Shaping a helical minibinder for a Streptomyces DsbA family protein

A phenylalanine, the only aromatic hydrocarbon side chain in the site, stands out among the charged and aliphatic residues on this face of a DsbA family protein from Streptomyces. A 68-residue minibinder meets the surface with two helices. Every structure and outcome here comes from a prediction model, and nothing has been measured in the laboratory.

Target sequence: MSETTPSSTAGPVVLDVWCELQCPDCRTALDDIRALRARYGDRLDIRLRHFPLEKHKHAFAAAQAAEEAFDQGQGWPYVEAVLARTERLAERGEPVLVDTAAELGLDAEEFETALIDGRHILIVDADQAEGKAIGVTGTPTYVIDDQRLDGGKSQEGLRERIEEIADRLLAQ

Starting binder sequence: NMSEKERRKIRRELNRELMALEILGRMYFALAEEYEEAGNIDVAEEAEREYDEAQEERDEVLEAMREV

Predicted starting complex, target first:
Amino acid sequence: MSETTPSSTAGPVVLDVWCELQCPDCRTALDDIRALRARYGDRLDIRLRHFPLEKHKHAFAAAQAAEEAFDQGQGWPYVEAVLARTERLAERGEPVLVDTAAELGLDAEEFETALIDGRHILIVDADQAEGKAIGVTGTPTYVIDDQRLDGGKSQEGLRERIEEIADRLLAQ
Amino acid sequence: NMSEKERRKIRRELNRELMALEILGRMYFALAEEYEEAGNIDVAEEAEREYDEAQEERDEVLEAMREV
């Protein structure tokens, strides 16, 4: 339900979440992301930013797959489904990405075409380059109000900190 | 100059090369870490060189892709 939001702010508060889909810590972060979405609704724009880690063989392909799922209107359901399968993704690779898309009812032919064509490579590469430039070294990393909050070591207290920042910005 | 169909064909070919280089690079990165932890420093250093080479080639493919 829309509240009487501050009139001085153009658009919602942005929360960038630097993630990659082979990362178990990003799976753990999903509970916090769901809680934030439930609390703030459209007042908080939670954006997936891709940061495929060097140690995760299929992270780059998974990021491209997530972008195609966003193009098809089921981005976050796809991200959550793949994160629920990080061990299977690590073991089996691309078939897990394609099977997950099919299970969600995505257009499988278009999905495979996007991966073959490299449709989303430059978006993922640009995200990764920007993440490195602002000091992201692990996932998940949150950025809100130009404050970087590193969740890679511990996610304890991070949602509360994000809420403090969001509440302050929305009160302005 | 170049038609949309020609651009898609070139981009698809570059993507095949890029995906192979990404997989190869990450594989050598993982091997380098594994061998270093096991104390096989010479093998780890060889894997690191292969990783660096794959990354250099990857950057060249990305540059070419940006021009398409």

The phenylalanine is target F60. Nearby runs a loop carrying E54, K55, H56 and K57, while another part of the site combines hydrophobic I116, I121 and L122 with acidic D117 and D125. Each mutant is made from, and compared with, the best design so far, called the incumbent.

The binder change F29H leaves predicted binding about the same. On the first helix, phenylalanine lies against target E54 and K55, whereas the smaller, more polar histidine keeps only E54. The K55 contact seems to matter little, and the starting design remains the incumbent.

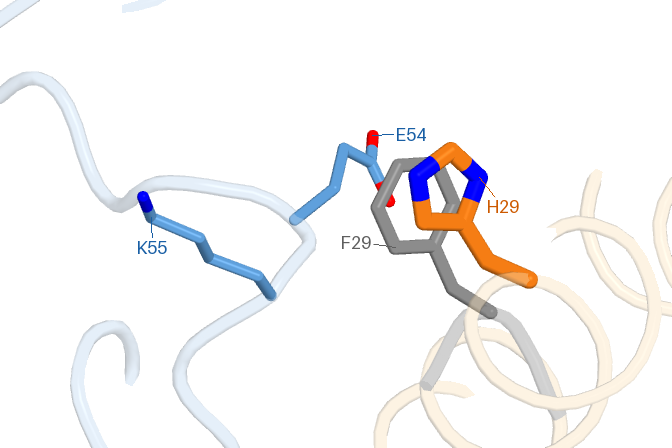
F29H beside target E54 and K55, with the old side chain gray, the new one orange and target residues blue. Each close-up shows one of several predicted models, with close polar atoms joined by dashes; the discussion ignores those that don't recur across predictions.

N15D with E22L, both on the first helix, is disfavored by the calculation. Binder N15 donates hydrogen bonds to the backbone of target L115 and I116, and binder E22 rests on F60. The mutant cannot be placed reliably, so its contacts are unknown. Aspartate cannot donate those bonds and would bring negative charge near target D117, a plausible but unproven cause.

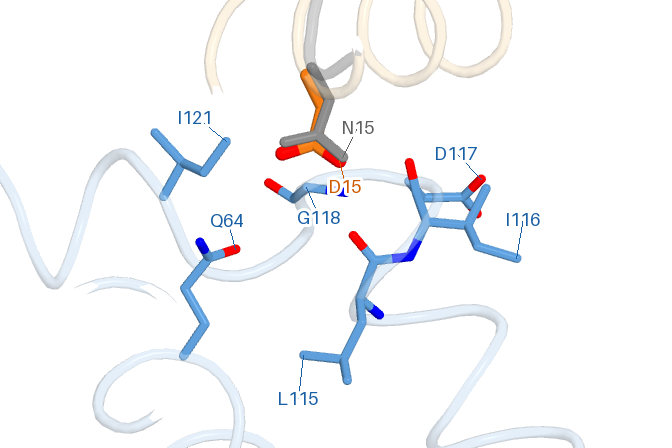
N15D, laid onto the earlier design's pose, near target L115, I116 and D117.

R12Y with R26K also scores below the incumbent. These first-helix arginines hold separate parts of the target: R12 forms a salt bridge with D117, and R26 hydrogen-bonds to the backbone of L53. Again no dependable binding geometry emerges, and neither change can be singled out.

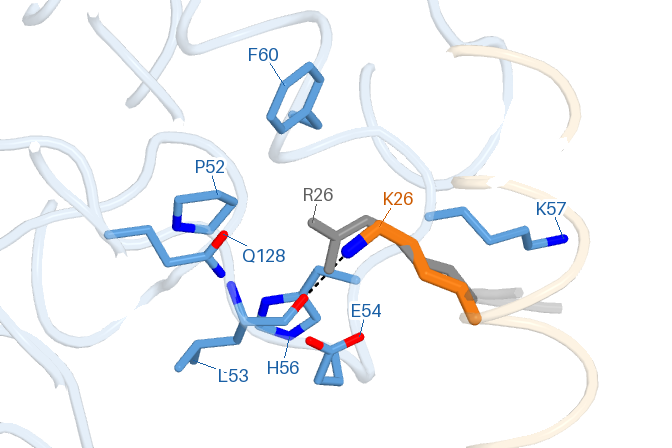
R26K near target L53, E54 and K57.

M65I improves predicted binding and gives a new incumbent. On the second helix, methionine lies against target I121 and L122, which isoleucine only grazes. Elsewhere, binder M19 gains contact with F60. The shorter, stiffer side chain may let the helices settle better, although the local contacts do not explain the gain.

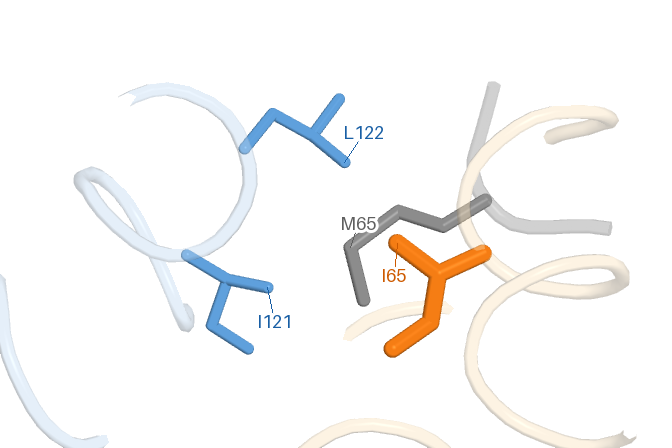
M65I opposite target I121 and L122.

G25K ranks better and is carried forward. Glycine makes no lasting target contact from the first helix, but lysine reaches target E54 and forms a salt bridge. The charge pair probably helps, as may the removal of a flexible glycine from a helix.

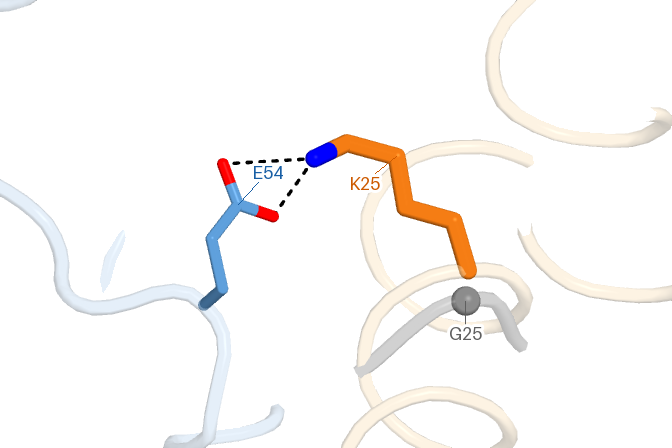
G25K beside target E54.

R26N with L62I is favored by the calculation, and both changes join the incumbent. Arginine 26 hydrogen-bonds to the backbone of target P52, L53 and H56; the compact asparagine bonds instead to that of E54 and K55, still touching K57. On the second helix, isoleucine 62 rests against target D125, which leucine only brushes. Binder L18 also gains F60. Either change could supply the benefit.

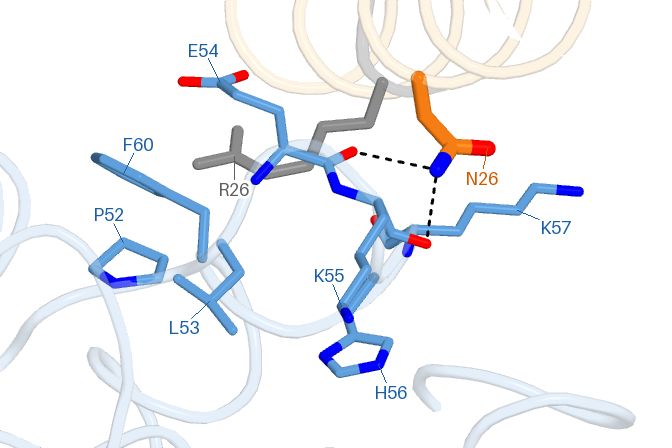
R26N along the target loop from P52 to K57.

With L18I and F29L, predicted binding is essentially unchanged, and the incumbent stays. Isoleucine 18 covers target F60 and I121 just as leucine does, while leucine 29 keeps E54 and gives up K55. Both first-helix positions appear to accept some variation in hydrophobic shape.

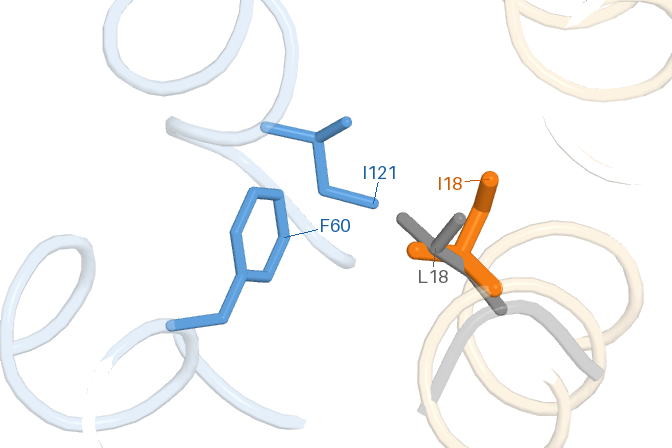
L18I with target F60 and I121.

K25Y with Y51F ranks far worse. Tyrosine 25 lies against target E54 but cannot replace the lysine's salt bridge, and phenylalanine 51, on the second helix, lacks the hydroxyl that bonds to the same glutamate. Binder L18 also loses F60. Stripping E54 of both polar partners while surrounding it with rings is a likely cost.

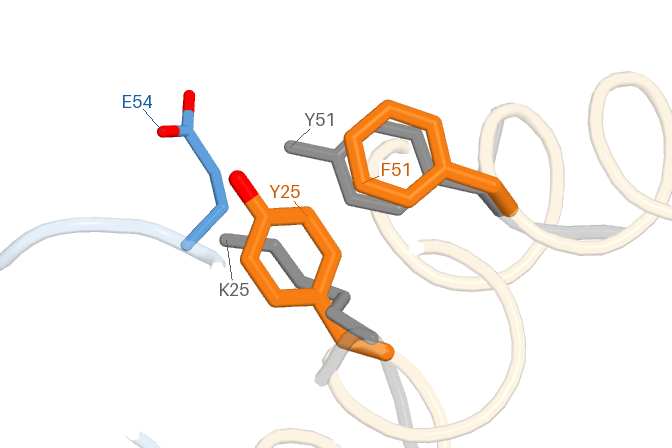
Y51F and K25Y around target E54.

R66K scores about level with the incumbent and is not kept. Near the end of the second helix, lysine retains the arginine's contact with target L122 but loses its salt bridge to D125. That bridge seems dispensable, perhaps because binder R58 also serves D125.

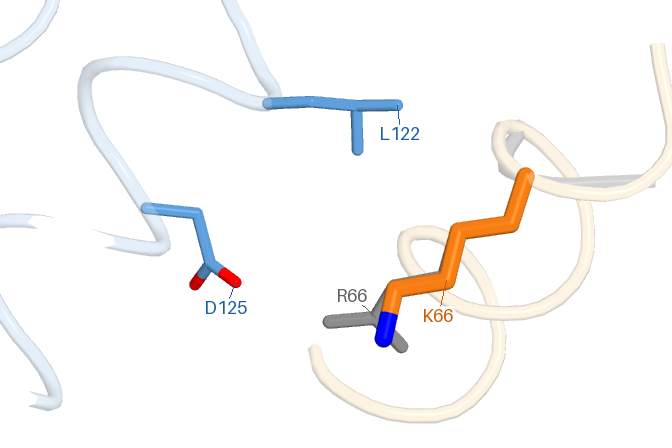
R66K near target L122 and D125.

R11K with R12Y reduces predicted binding. Either side chain at position 11 only skims target D117. Tyrosine 12 stays against I116 but loses all the arginine's contact with D117. Both mutants containing this tyrosine fare poorly, which casts suspicion on it, though each carries a second change.

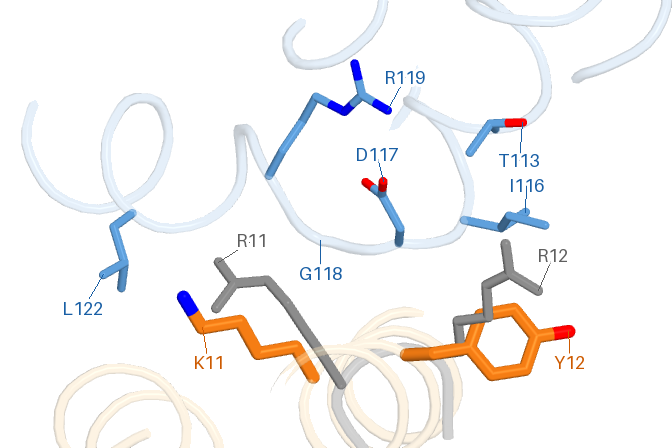
R12Y and R11K near target I116, D117 and G118.

The mutant combining K25R and N26I is predicted to bind much more weakly. Arginine 25 preserves the salt bridge to target E54. Isoleucine 26 touches E54 and K57, but its side chain cannot make the asparagine's hydrogen bonds to the loop backbone, and binder E22 loses F60. The missing bonds are the likelier explanation, although the changes are not separated.

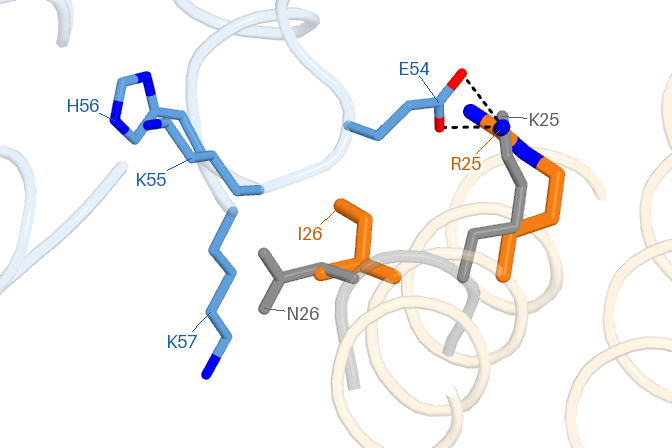
N26I and K25R beside the target loop from E54 to K57.

M19N with E22D scores below the incumbent. Both original first-helix residues lean on target F60; asparagine 19 finds no stable partner, and aspartate 22 hardly reaches the ring. Binder N26 also loses its bond to the E54 backbone. Short polar side chains appear to cover this aromatic surface poorly.

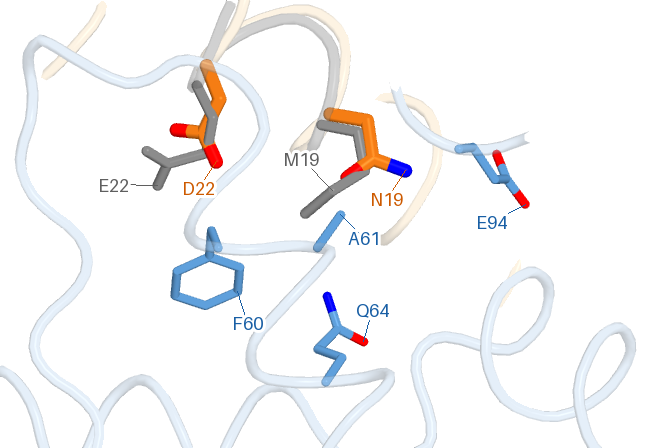
E22D and M19N near target F60, A61 and E94.

R12E makes no clear difference to predicted binding and is not adopted. Glutamate forfeits the salt bridge to target D117 but still lies against I116. Since even a charge reversal is tolerated, the bridge is probably not essential.

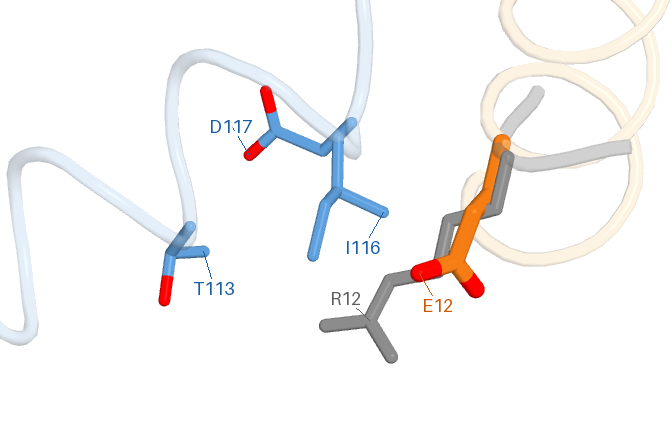
R12E near target T113, I116 and D117.

R12N, in turn, ranks worse than the incumbent. Asparagine touches target D117 without a salt bridge and no longer reaches I116. Arginine and glutamate are both longer and better helix formers, so position 12 may value a flexible, helix-friendly chain reaching I116 more than a particular charge.

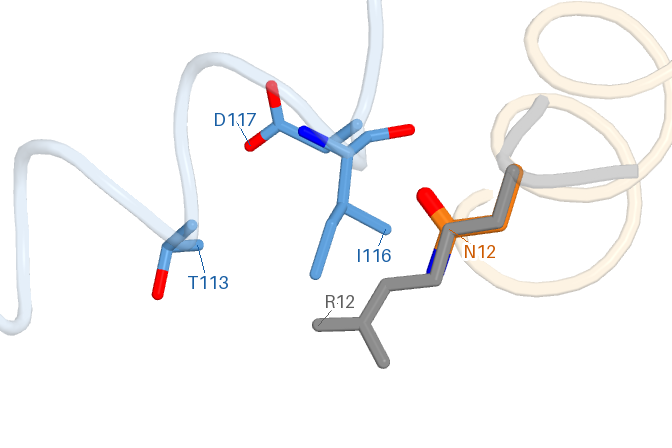
R12N near target T113, I116 and D117.

M19K with Y51F is predicted to bind more tightly and becomes the incumbent. Lysine 19 trades the methionine's contact with target F60 for a salt bridge to E94, and binder E22 also leaves F60. Phenylalanine 51 stays against E54 without the hydrogen bond. The new bridge plausibly drives the gain, though it is not isolated. Losing the hydroxyl is evidently tolerable here, with K25 still present, which points to K25Y as the main liability in the earlier pairing.

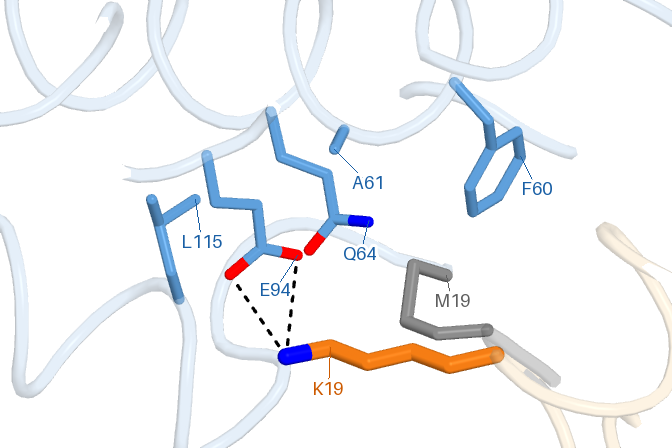
M19K near target F60 and E94.

A54L leaves the ranking effectively unchanged and is not retained. Neither alanine nor leucine at this position on the binder's second helix keeps contact with the target, so the added bulk has no evident partner.

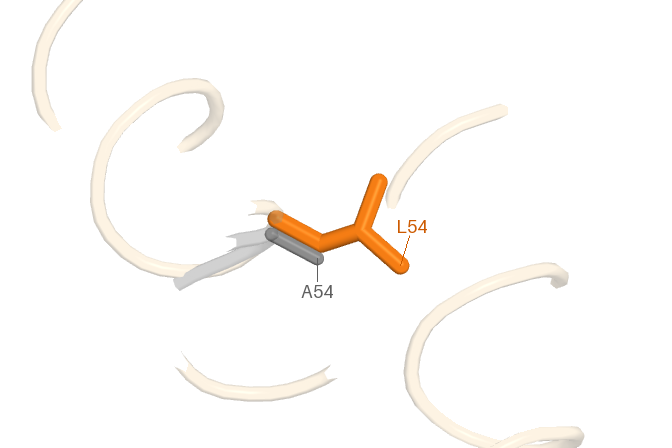
A54L, with no target residue close enough to be drawn.

N15A with E22L scores above the incumbent, and both changes are kept. Alanine 15 surrenders the hydrogen bonds to the backbone of target L115 and I116 and sits lightly against the surface. Leucine 22 removes a negative charge near target E54 and restores contact with F60, while binder R58 gains a hydrogen bond to Q128. Leucine suits an aromatic neighbor and alanine suits a helix, so both may contribute. The earlier loss with N15D and E22L now seems more likely due to the aspartate, although the surrounding design differs.

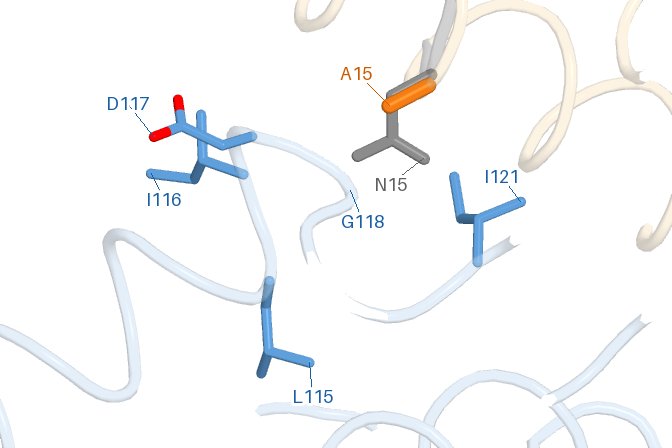
N15A opposite target L115, I116, D117, G118 and I121.

This mutant is the overall best, ranking far better than the start, with a confidently predicted interface. It carries N15A, M19K, E22L, G25K, R26N, Y51F, L62I and M65I.

Final binder sequence: NMSEKERRKIRRELARELKALLILKNMYFALAEEYEEAGNIDVAEEAEREFDEAQEERDEVIEAIREV

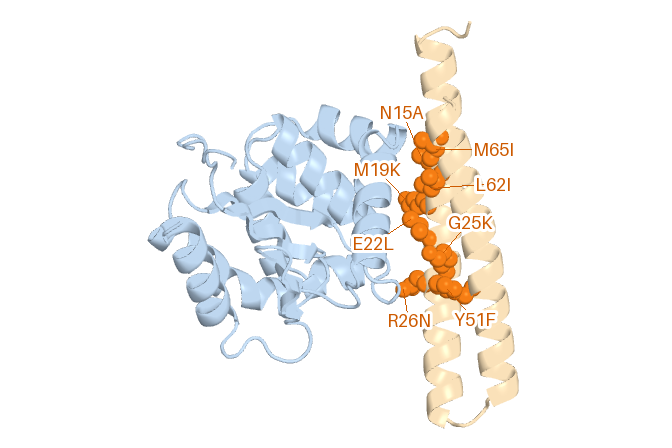
The final complex, with the target pale blue, the binder pale orange and side chains that differ from the start as orange spheres.

For this target, the predictions favor hydrophobic side chains at binder positions 18 and 22 over F60, with 18 also reaching I121, and isoleucine at 65 facing I121 and L122. They favor lysines at 25 and 19 to pair with target E54 and E94, and asparagine at 26 to hydrogen-bond to the loop backbone. The support is most direct for K25 and I65, each introduced alone. Binder F29 and F51 flank E54, while R58 and I62 meet D125. Position 15 can be small, position 12 accepts arginine or glutamate, and positions 29, 54 and 66 allow some variation.

The calculation disfavors asparagine at binder position 12. Judging from paired changes, it also argues against tyrosine there, aspartate at 15 near target D117, short polar residues over F60, an uncharged ring at 25, and a hydrocarbon side chain at 26, where the target's backbone offers hydrogen bonds.